Client: The target is the mycobacterial nucleoid-associated protein YbaB: MRPEVEQLLQQWNSVLSLLDEQVERMRTEAFAVSDQTGTVEITVNGQLRLVDLRIDPGILGLGAQEVSERINEALSEAMVFANENVDAEVSELESRVVEALAKLRDSPPAQ

The starting antibody Fv is: VH: EVTLKESGPALVKPTQTLTLTCTFSGFSLEYDEIAVGWIRQPPGKALEWLANIWADDDKYYNPSLKNRLTISKDTSKNQVVLTMTNMDPVDTATYYCARVKFKVINVWGQGTMVTVSS VL: DIQMTQSPSSLSASVGDRVTITCLASEDIDGELAWYQQKPGKAPKLLIYAAYVLMSGVPSRFSGSGSGTDYTLTISSLQPEDFATYYCQQYYTDLYTFGGGTKVEIK

How does it sit?

Consultant: Every structure and outcome here is a computed prediction, plausible but unmeasured. H: and L: mark the binder's heavy and light chains, each numbered sequentially; target residues have no prefix.

CDR-L2 runs along a target strand, making backbone hydrogen bonds from L:L54 to A30 and A32, and from L:S56 to A32. L:L54 also rests against F31 and F81, while L:Y52 and L:V53 cover A30. In the framework, L:Y49 hydrogen-bonds to E41 and L:S60 touches N85. H:Y31 in CDR-H1 meets G58. In CDR-H3, H:K101 forms a salt bridge with D56 and H:F102 leans on R54.

Client: Is predicted binding diminished in the L:Y49L, L:M55Y variant?

Consultant: Yes, diminished. Leucine lacks the hydroxyl that bonds to E41, and tyrosine adds bulk where methionine only grazes A32 and F81. The variant has no reliable pose, so either explanation is an inference.

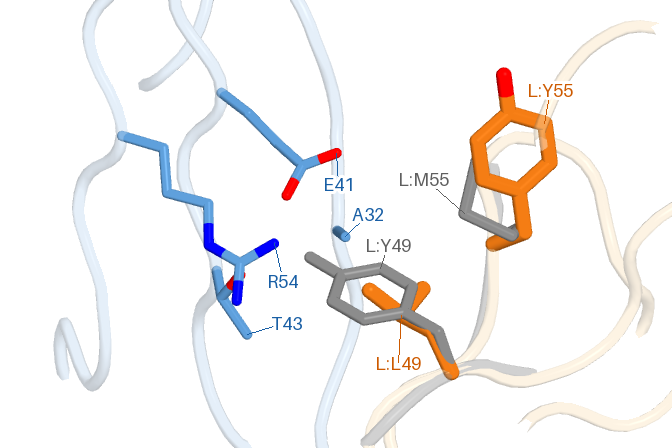
L:Y49L and L:M55Y overlaid on the earlier pose near A32, E41, T43 and R54, with old side chains gray, new ones orange and target residues blue. Each close-up shows one of several predicted models, with close polar atoms joined by dashes; the text follows the consensus of the predictions, so the two can differ.

Client: Classify the predicted effect of L:L54H with L:M55I: enhancing, neutral or detrimental?

Consultant: Detrimental. Polar histidine may suit the aromatic F31 and F81 less than leucine does, but the variant's placement is uncertain and the neighboring edit could contribute.

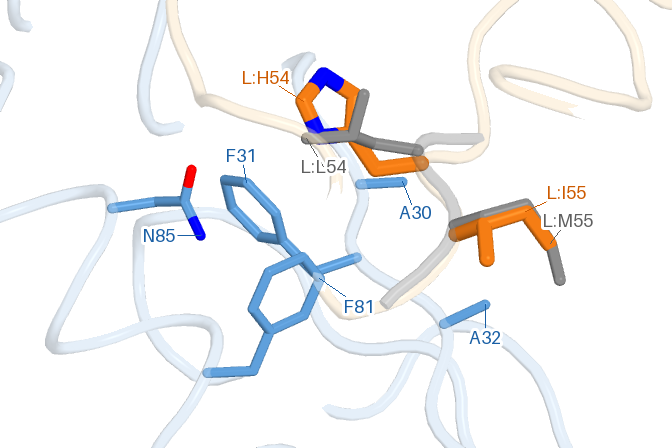
L:L54H and L:M55I overlaid on the earlier pose near A30, F31, A32 and F81.

Client: What is your verdict on H:D32E with H:K101Q: help, hindrance or neither?

Consultant: A predicted hindrance. H:D32 only brushes P57, whereas H:K101 bonds to D56 and the G38 backbone. Neutral glutamine cannot keep the salt bridge, though without a dependable pose the cause stays open.

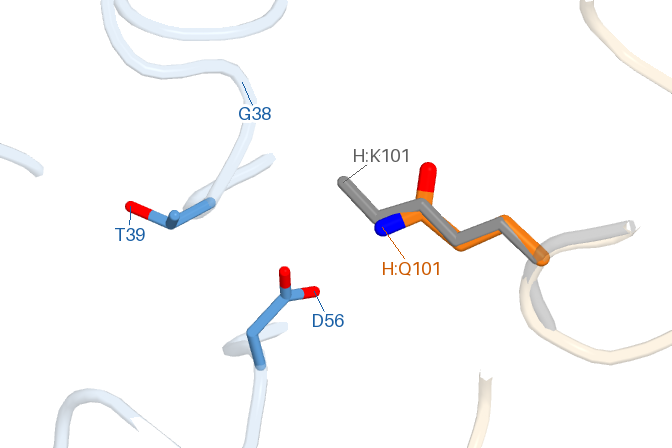
H:K101Q overlaid on the earlier pose near G38, T39 and D56.

Client: Would you estimate that H:D32G with H:F102L strengthens, weakens or preserves binding?

Consultant: Weakens, by this estimate. Leucine removes the aromatic face lying against R54, and glycine may loosen CDR-H1. No clear pose emerges to support either idea.

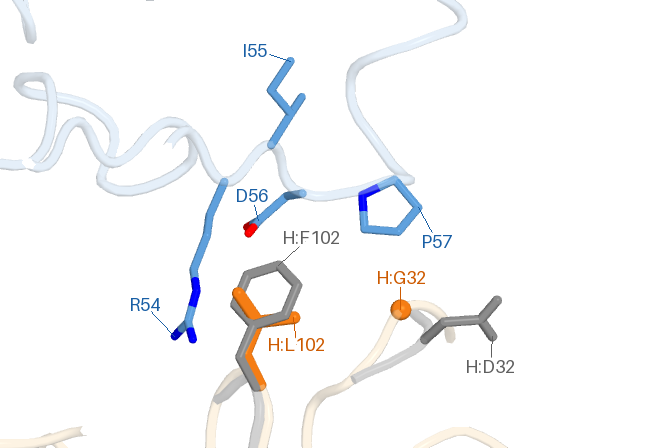
H:F102L and H:D32G overlaid on the earlier pose near R54, I55, D56 and P57.

Client: Tell me plainly whether H:Y31Q helps or harms.

Consultant: It harms predicted binding. Tyrosine's flat ring may cover G58 better than flexible glutamine can, although the new contacts cannot be placed with confidence.

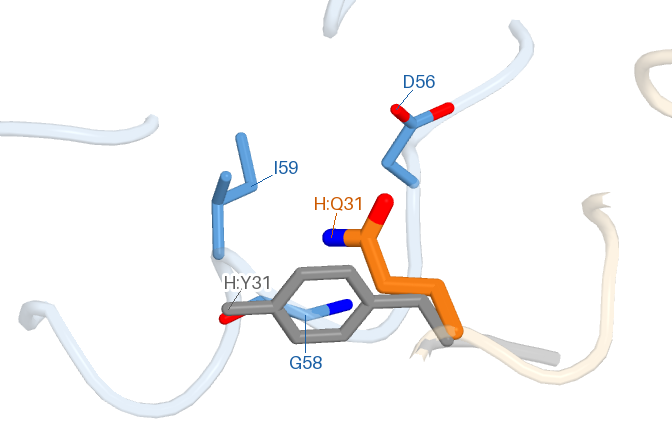
H:Y31Q overlaid on the earlier pose near D56, G58 and I59.

Client: Is modelled binding diminished by L:Y49R with L:S56Q?

Consultant: No, it is greatly enhanced, making this the best design so far. Arginine replaces the hydrogen bond to E41 with a salt bridge, bonds to T43 and lies against R54 despite their like charges. L:Q56 keeps serine's contacts. Elsewhere, H:Y31 gains T39, D56 and I59, while H:K101 loses its bridge to D56. Pairing with E41 plausibly drives the gain, but the trial does not separate the edits.

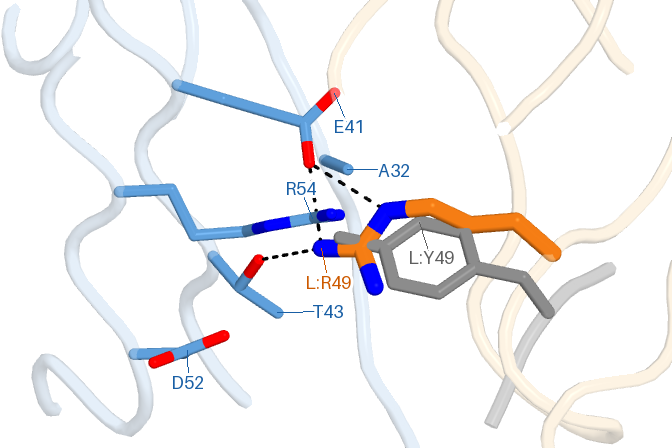
L:Y49R near A32, E41, T43, D52 and R54.

Client: How would you classify H:Y31P with H:D32T for affinity?

Consultant: Detrimental, as predicted against the new best. Proline keeps D56 but gives up tyrosine's contacts with T39, G58 and I59. The backbone bonds from H:D32 and H:E33 to D56 also disappear, suggesting a poorly seated loop.

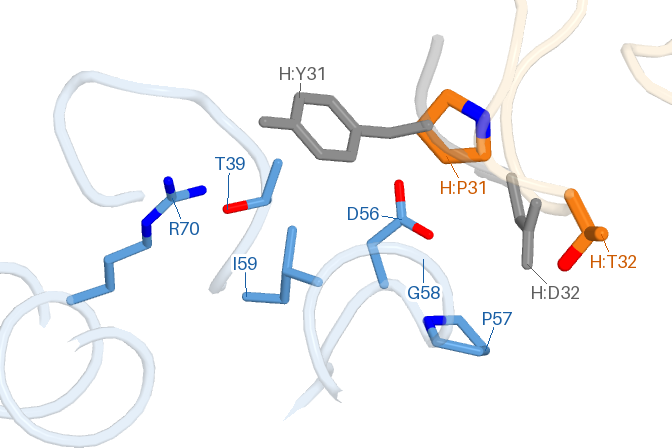
H:Y31P and H:D32T near T39, D56, P57, G58 and I59.

Client: Is H:D32Y with L:L54Q a help, a hindrance or neither?

Consultant: A hindrance to computed binding. L:Q54 keeps leucine's contacts and adds a hydrogen bond to N85. However, H:Y32 loses the backbone bond to D56, and H:Y31 leaves T39, D56 and I59. Those losses may outweigh the gains, which include H:K101's restored bridge to D56.

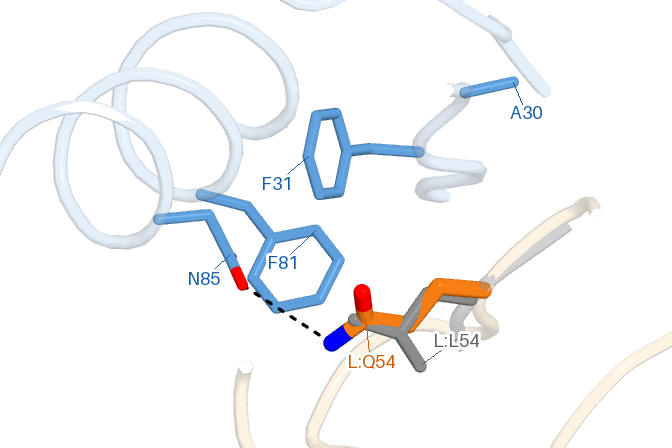
L:L54Q near A30, F31, F81 and N85.

Client: What is your best estimate for H:Y31K with L:V53F?

Consultant: Much weaker predicted binding. Lysine removes the ring spanning T39, D56, G58 and I59, and phenylalanine may crowd valine's place against A30, A32 and T43. With no trustworthy pose, both remain conjectures.

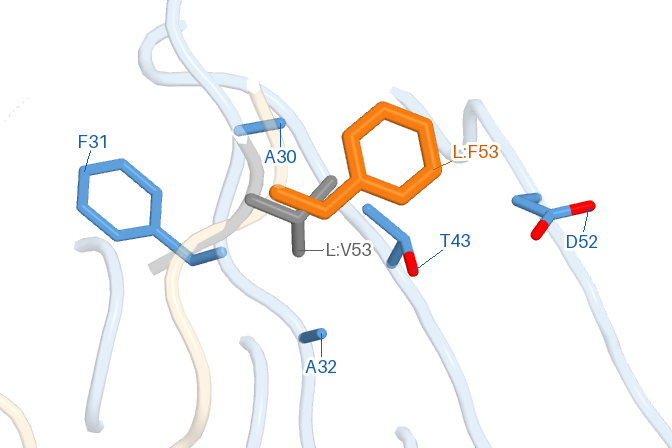
L:V53F near A30, F31, A32, T43 and D52.

Client: Plainly, does H:D32E with L:R49Y help or harm?

Consultant: It harms modelled binding greatly. Tyrosine trades the E41 salt bridge and T43 bond for its original contacts, while H:E32 has no lasting hold on the target. L:Q56 is still present, so it apparently cannot offset these changes.

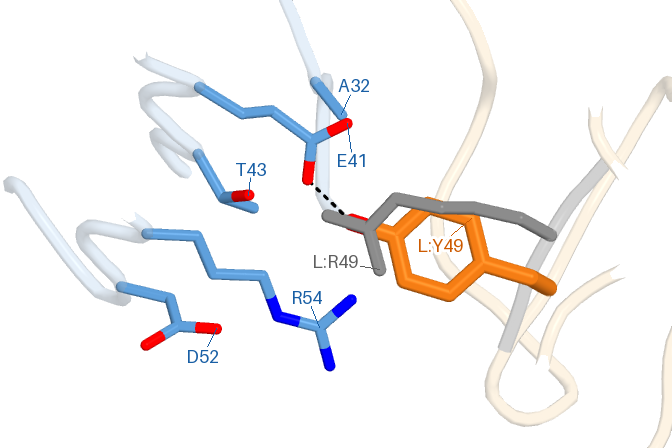
L:R49Y near A32, E41, T43, D52 and R54.

Client: Is expected binding diminished in the L:M55V variant?

Consultant: No, it is enhanced, and the edit joins the best design so far. Methionine rests on A32, whereas valine only skims A32 and F81, so local contacts do not explain it. The benefit may be indirect: L:S60 gains hydrogen bonds to R25 and E89, although H:F102 loses a backbone bond to R54.

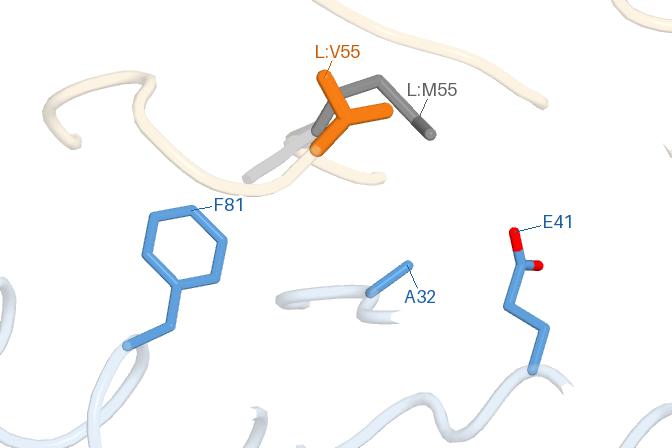
L:M55V near A32, E41 and F81.

Client: Classify L:R49Y with L:Q56S: enhancing, neutral or detrimental?

Consultant: Strongly detrimental to predicted affinity. Serine keeps the A32 backbone bond and even adds contact with F81. But E41 loses its salt bridges to both L:R49 and H:K101, which suggests that its charge needs a partner.

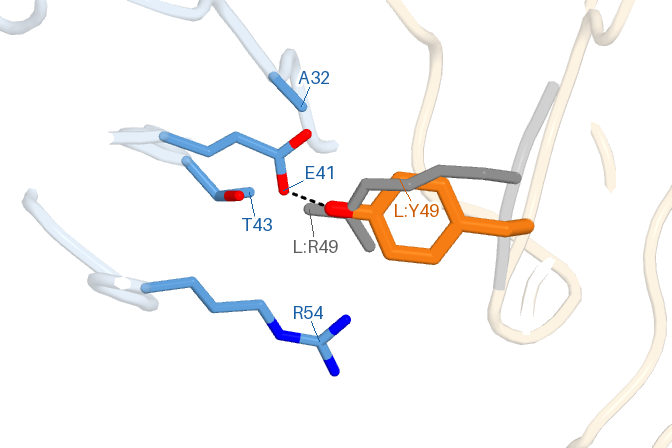
L:R49Y near A32, E41, T43 and R54.

Client: Could you give your verdict on H:Y31H with H:E33K?

Consultant: A large predicted hindrance. Histidine meets only G58, where tyrosine reaches T39, D56 and I59. H:K33 merely brushes P57, and neither it nor H:D32 keeps a backbone bond to D56. Loop placement seems to matter more than offering D56 an opposite charge.

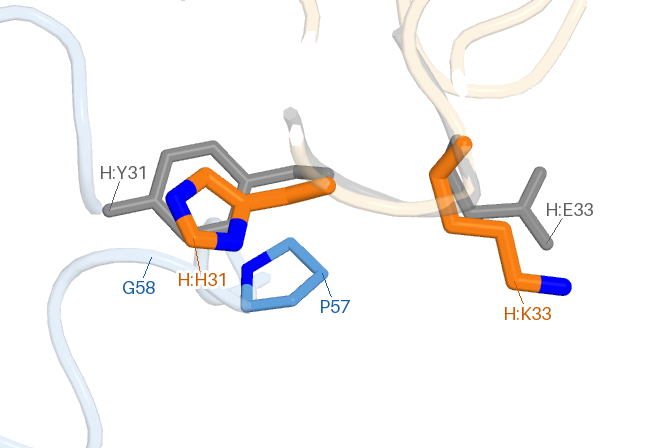
H:Y31H and H:E33K near P57 and G58, with the old binder overlaid on the new pose.

Client: Does H:D32L with H:F102Y strengthen, weaken or preserve binding?

Consultant: Weakens it greatly, by this estimate. H:F102 nestles among T39, E41, R54, I55 and D56; tyrosine keeps only R54 and a hydrogen bond to the I55 backbone. H:L32 loses aspartate's bonds to D56 and G58. Either change could be responsible.

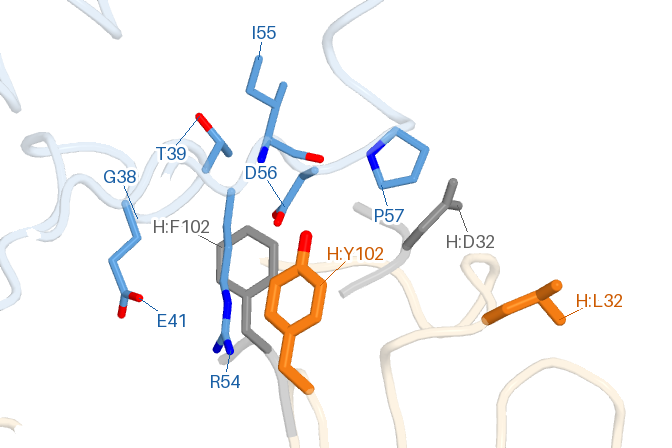
H:F102Y and H:D32L near T39, E41, R54, I55 and D56.

Client: Tell me whether H:I34L with L:R49Y helps or harms.

Consultant: It harms computed binding severely. H:I34 has only glancing contact with G38 and D56 to lose, while removing arginine again costs the E41 salt bridge and T43 bond. H:Y31 and H:D32 also lose contacts, which either edit might cause.

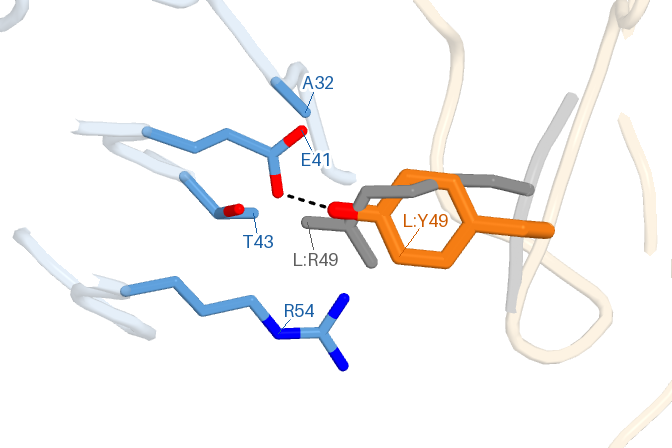
L:R49Y near A32, E41, T43 and R54.

Client: Is predicted binding diminished by L:Y52M?

Consultant: Yes, greatly. Tyrosine covers A30 on the strand, whereas methionine meets E29 in the adjoining loop. As this is a lone edit, it suggests that the ring's modest-looking contact matters considerably.

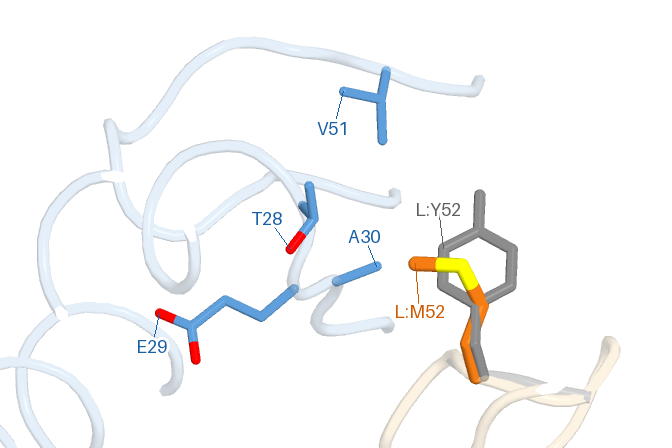
L:Y52M near T28, E29, A30 and V51.

Client: How do you classify H:E33M with H:K101T?

Consultant: Enhancing, by prediction, and both enter the best design so far. Methionine keeps glutamate's backbone bond and contact with D56 without bringing a negative charge near it. Threonine gives up lysine's S34 hydrogen bond and E41 salt bridge, while L:R49 settles against E41. Reduced repulsion may explain the gain, but neither edit is tested alone.

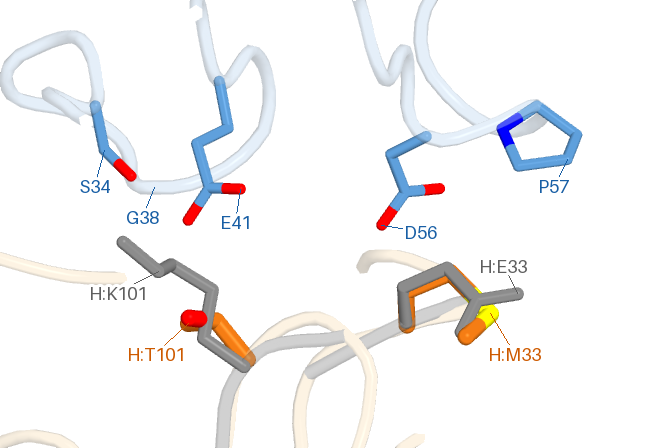
H:E33M and H:K101T near S34, G38, E41, D56 and P57.

Client: On this background, is L:R49Y with L:Q56S a help, a hindrance or neither?

Consultant: A large hindrance to expected binding. Tyrosine still touches and hydrogen-bonds to E41, but supplies neither the charge nor the T43 bond, a likely cost. Serine loses V33, and L:V58 loses its backbone bond to N85.

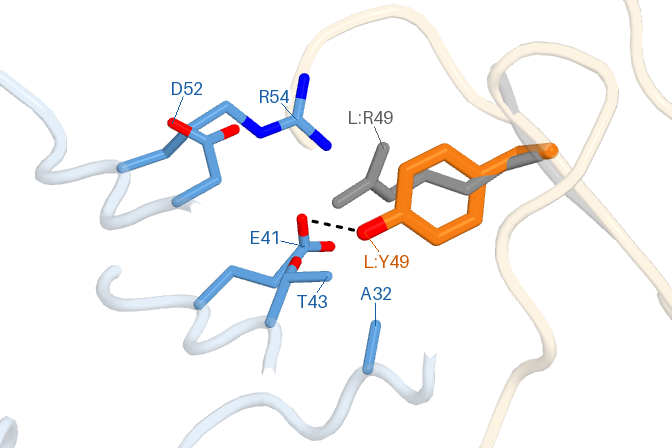
L:R49Y near A32, E41, T43, D52 and R54.

Client: Which design is best overall?

Consultant: The one carrying H:E33M, H:K101T, L:Y49R, L:M55V and L:S56Q. It has a confidently modelled interface and is predicted to bind far better than the start: VH: EVTLKESGPALVKPTQTLTLTCTFSGFSLEYDMIAVGWIRQPPGKALEWLANIWADDDKYYNPSLKNRLTISKDTSKNQVVLTMTNMDPVDTATYYCARVTFKVINVWGQGTMVTVSS VL: DIQMTQSPSSLSASVGDRVTITCLASEDIDGELAWYQQKPGKAPKLLIRAAYVLVQGVPSRFSGSGSGTDYTLTISSLQPEDFATYYCQQYYTDLYTFGGGTKVEIK

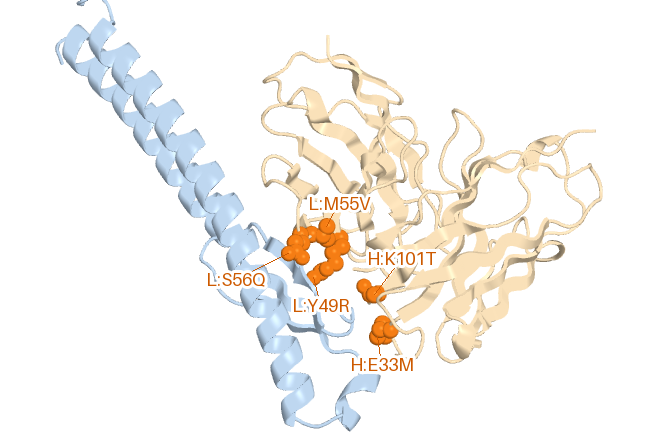
The final complex, with the target pale blue, the binder pale orange and side chains that differ from the start as orange spheres.

Client: What does this target want from a binder?

Consultant: The predictions favor CDR-L2 pairing with the target backbone at A30 and A32 through L:L54 and L:Q56, with an aromatic L:Y52 over A30 and compact valines at L:V53 and L:V55. Beside it, they favor a positive L:R49 reaching E41 and T43, and a polar L:S60 meets R25, N85 and E89.

On the heavy chain, they favor rings at H:Y31 and H:F102 over T39 and the stretch from R54 to I59, with the backbones of H:D32 and a neutral H:M33 bonding to D56. Alongside H:M33, a small, uncharged H:T101 suffices.

The clearest predicted warnings, from single edits, are against replacing H:Y31 or L:Y52. Paired edits also argue, less specifically, against removing L:R49, enlarging L:V53, making L:L54 polar, or altering H:D32 or H:F102.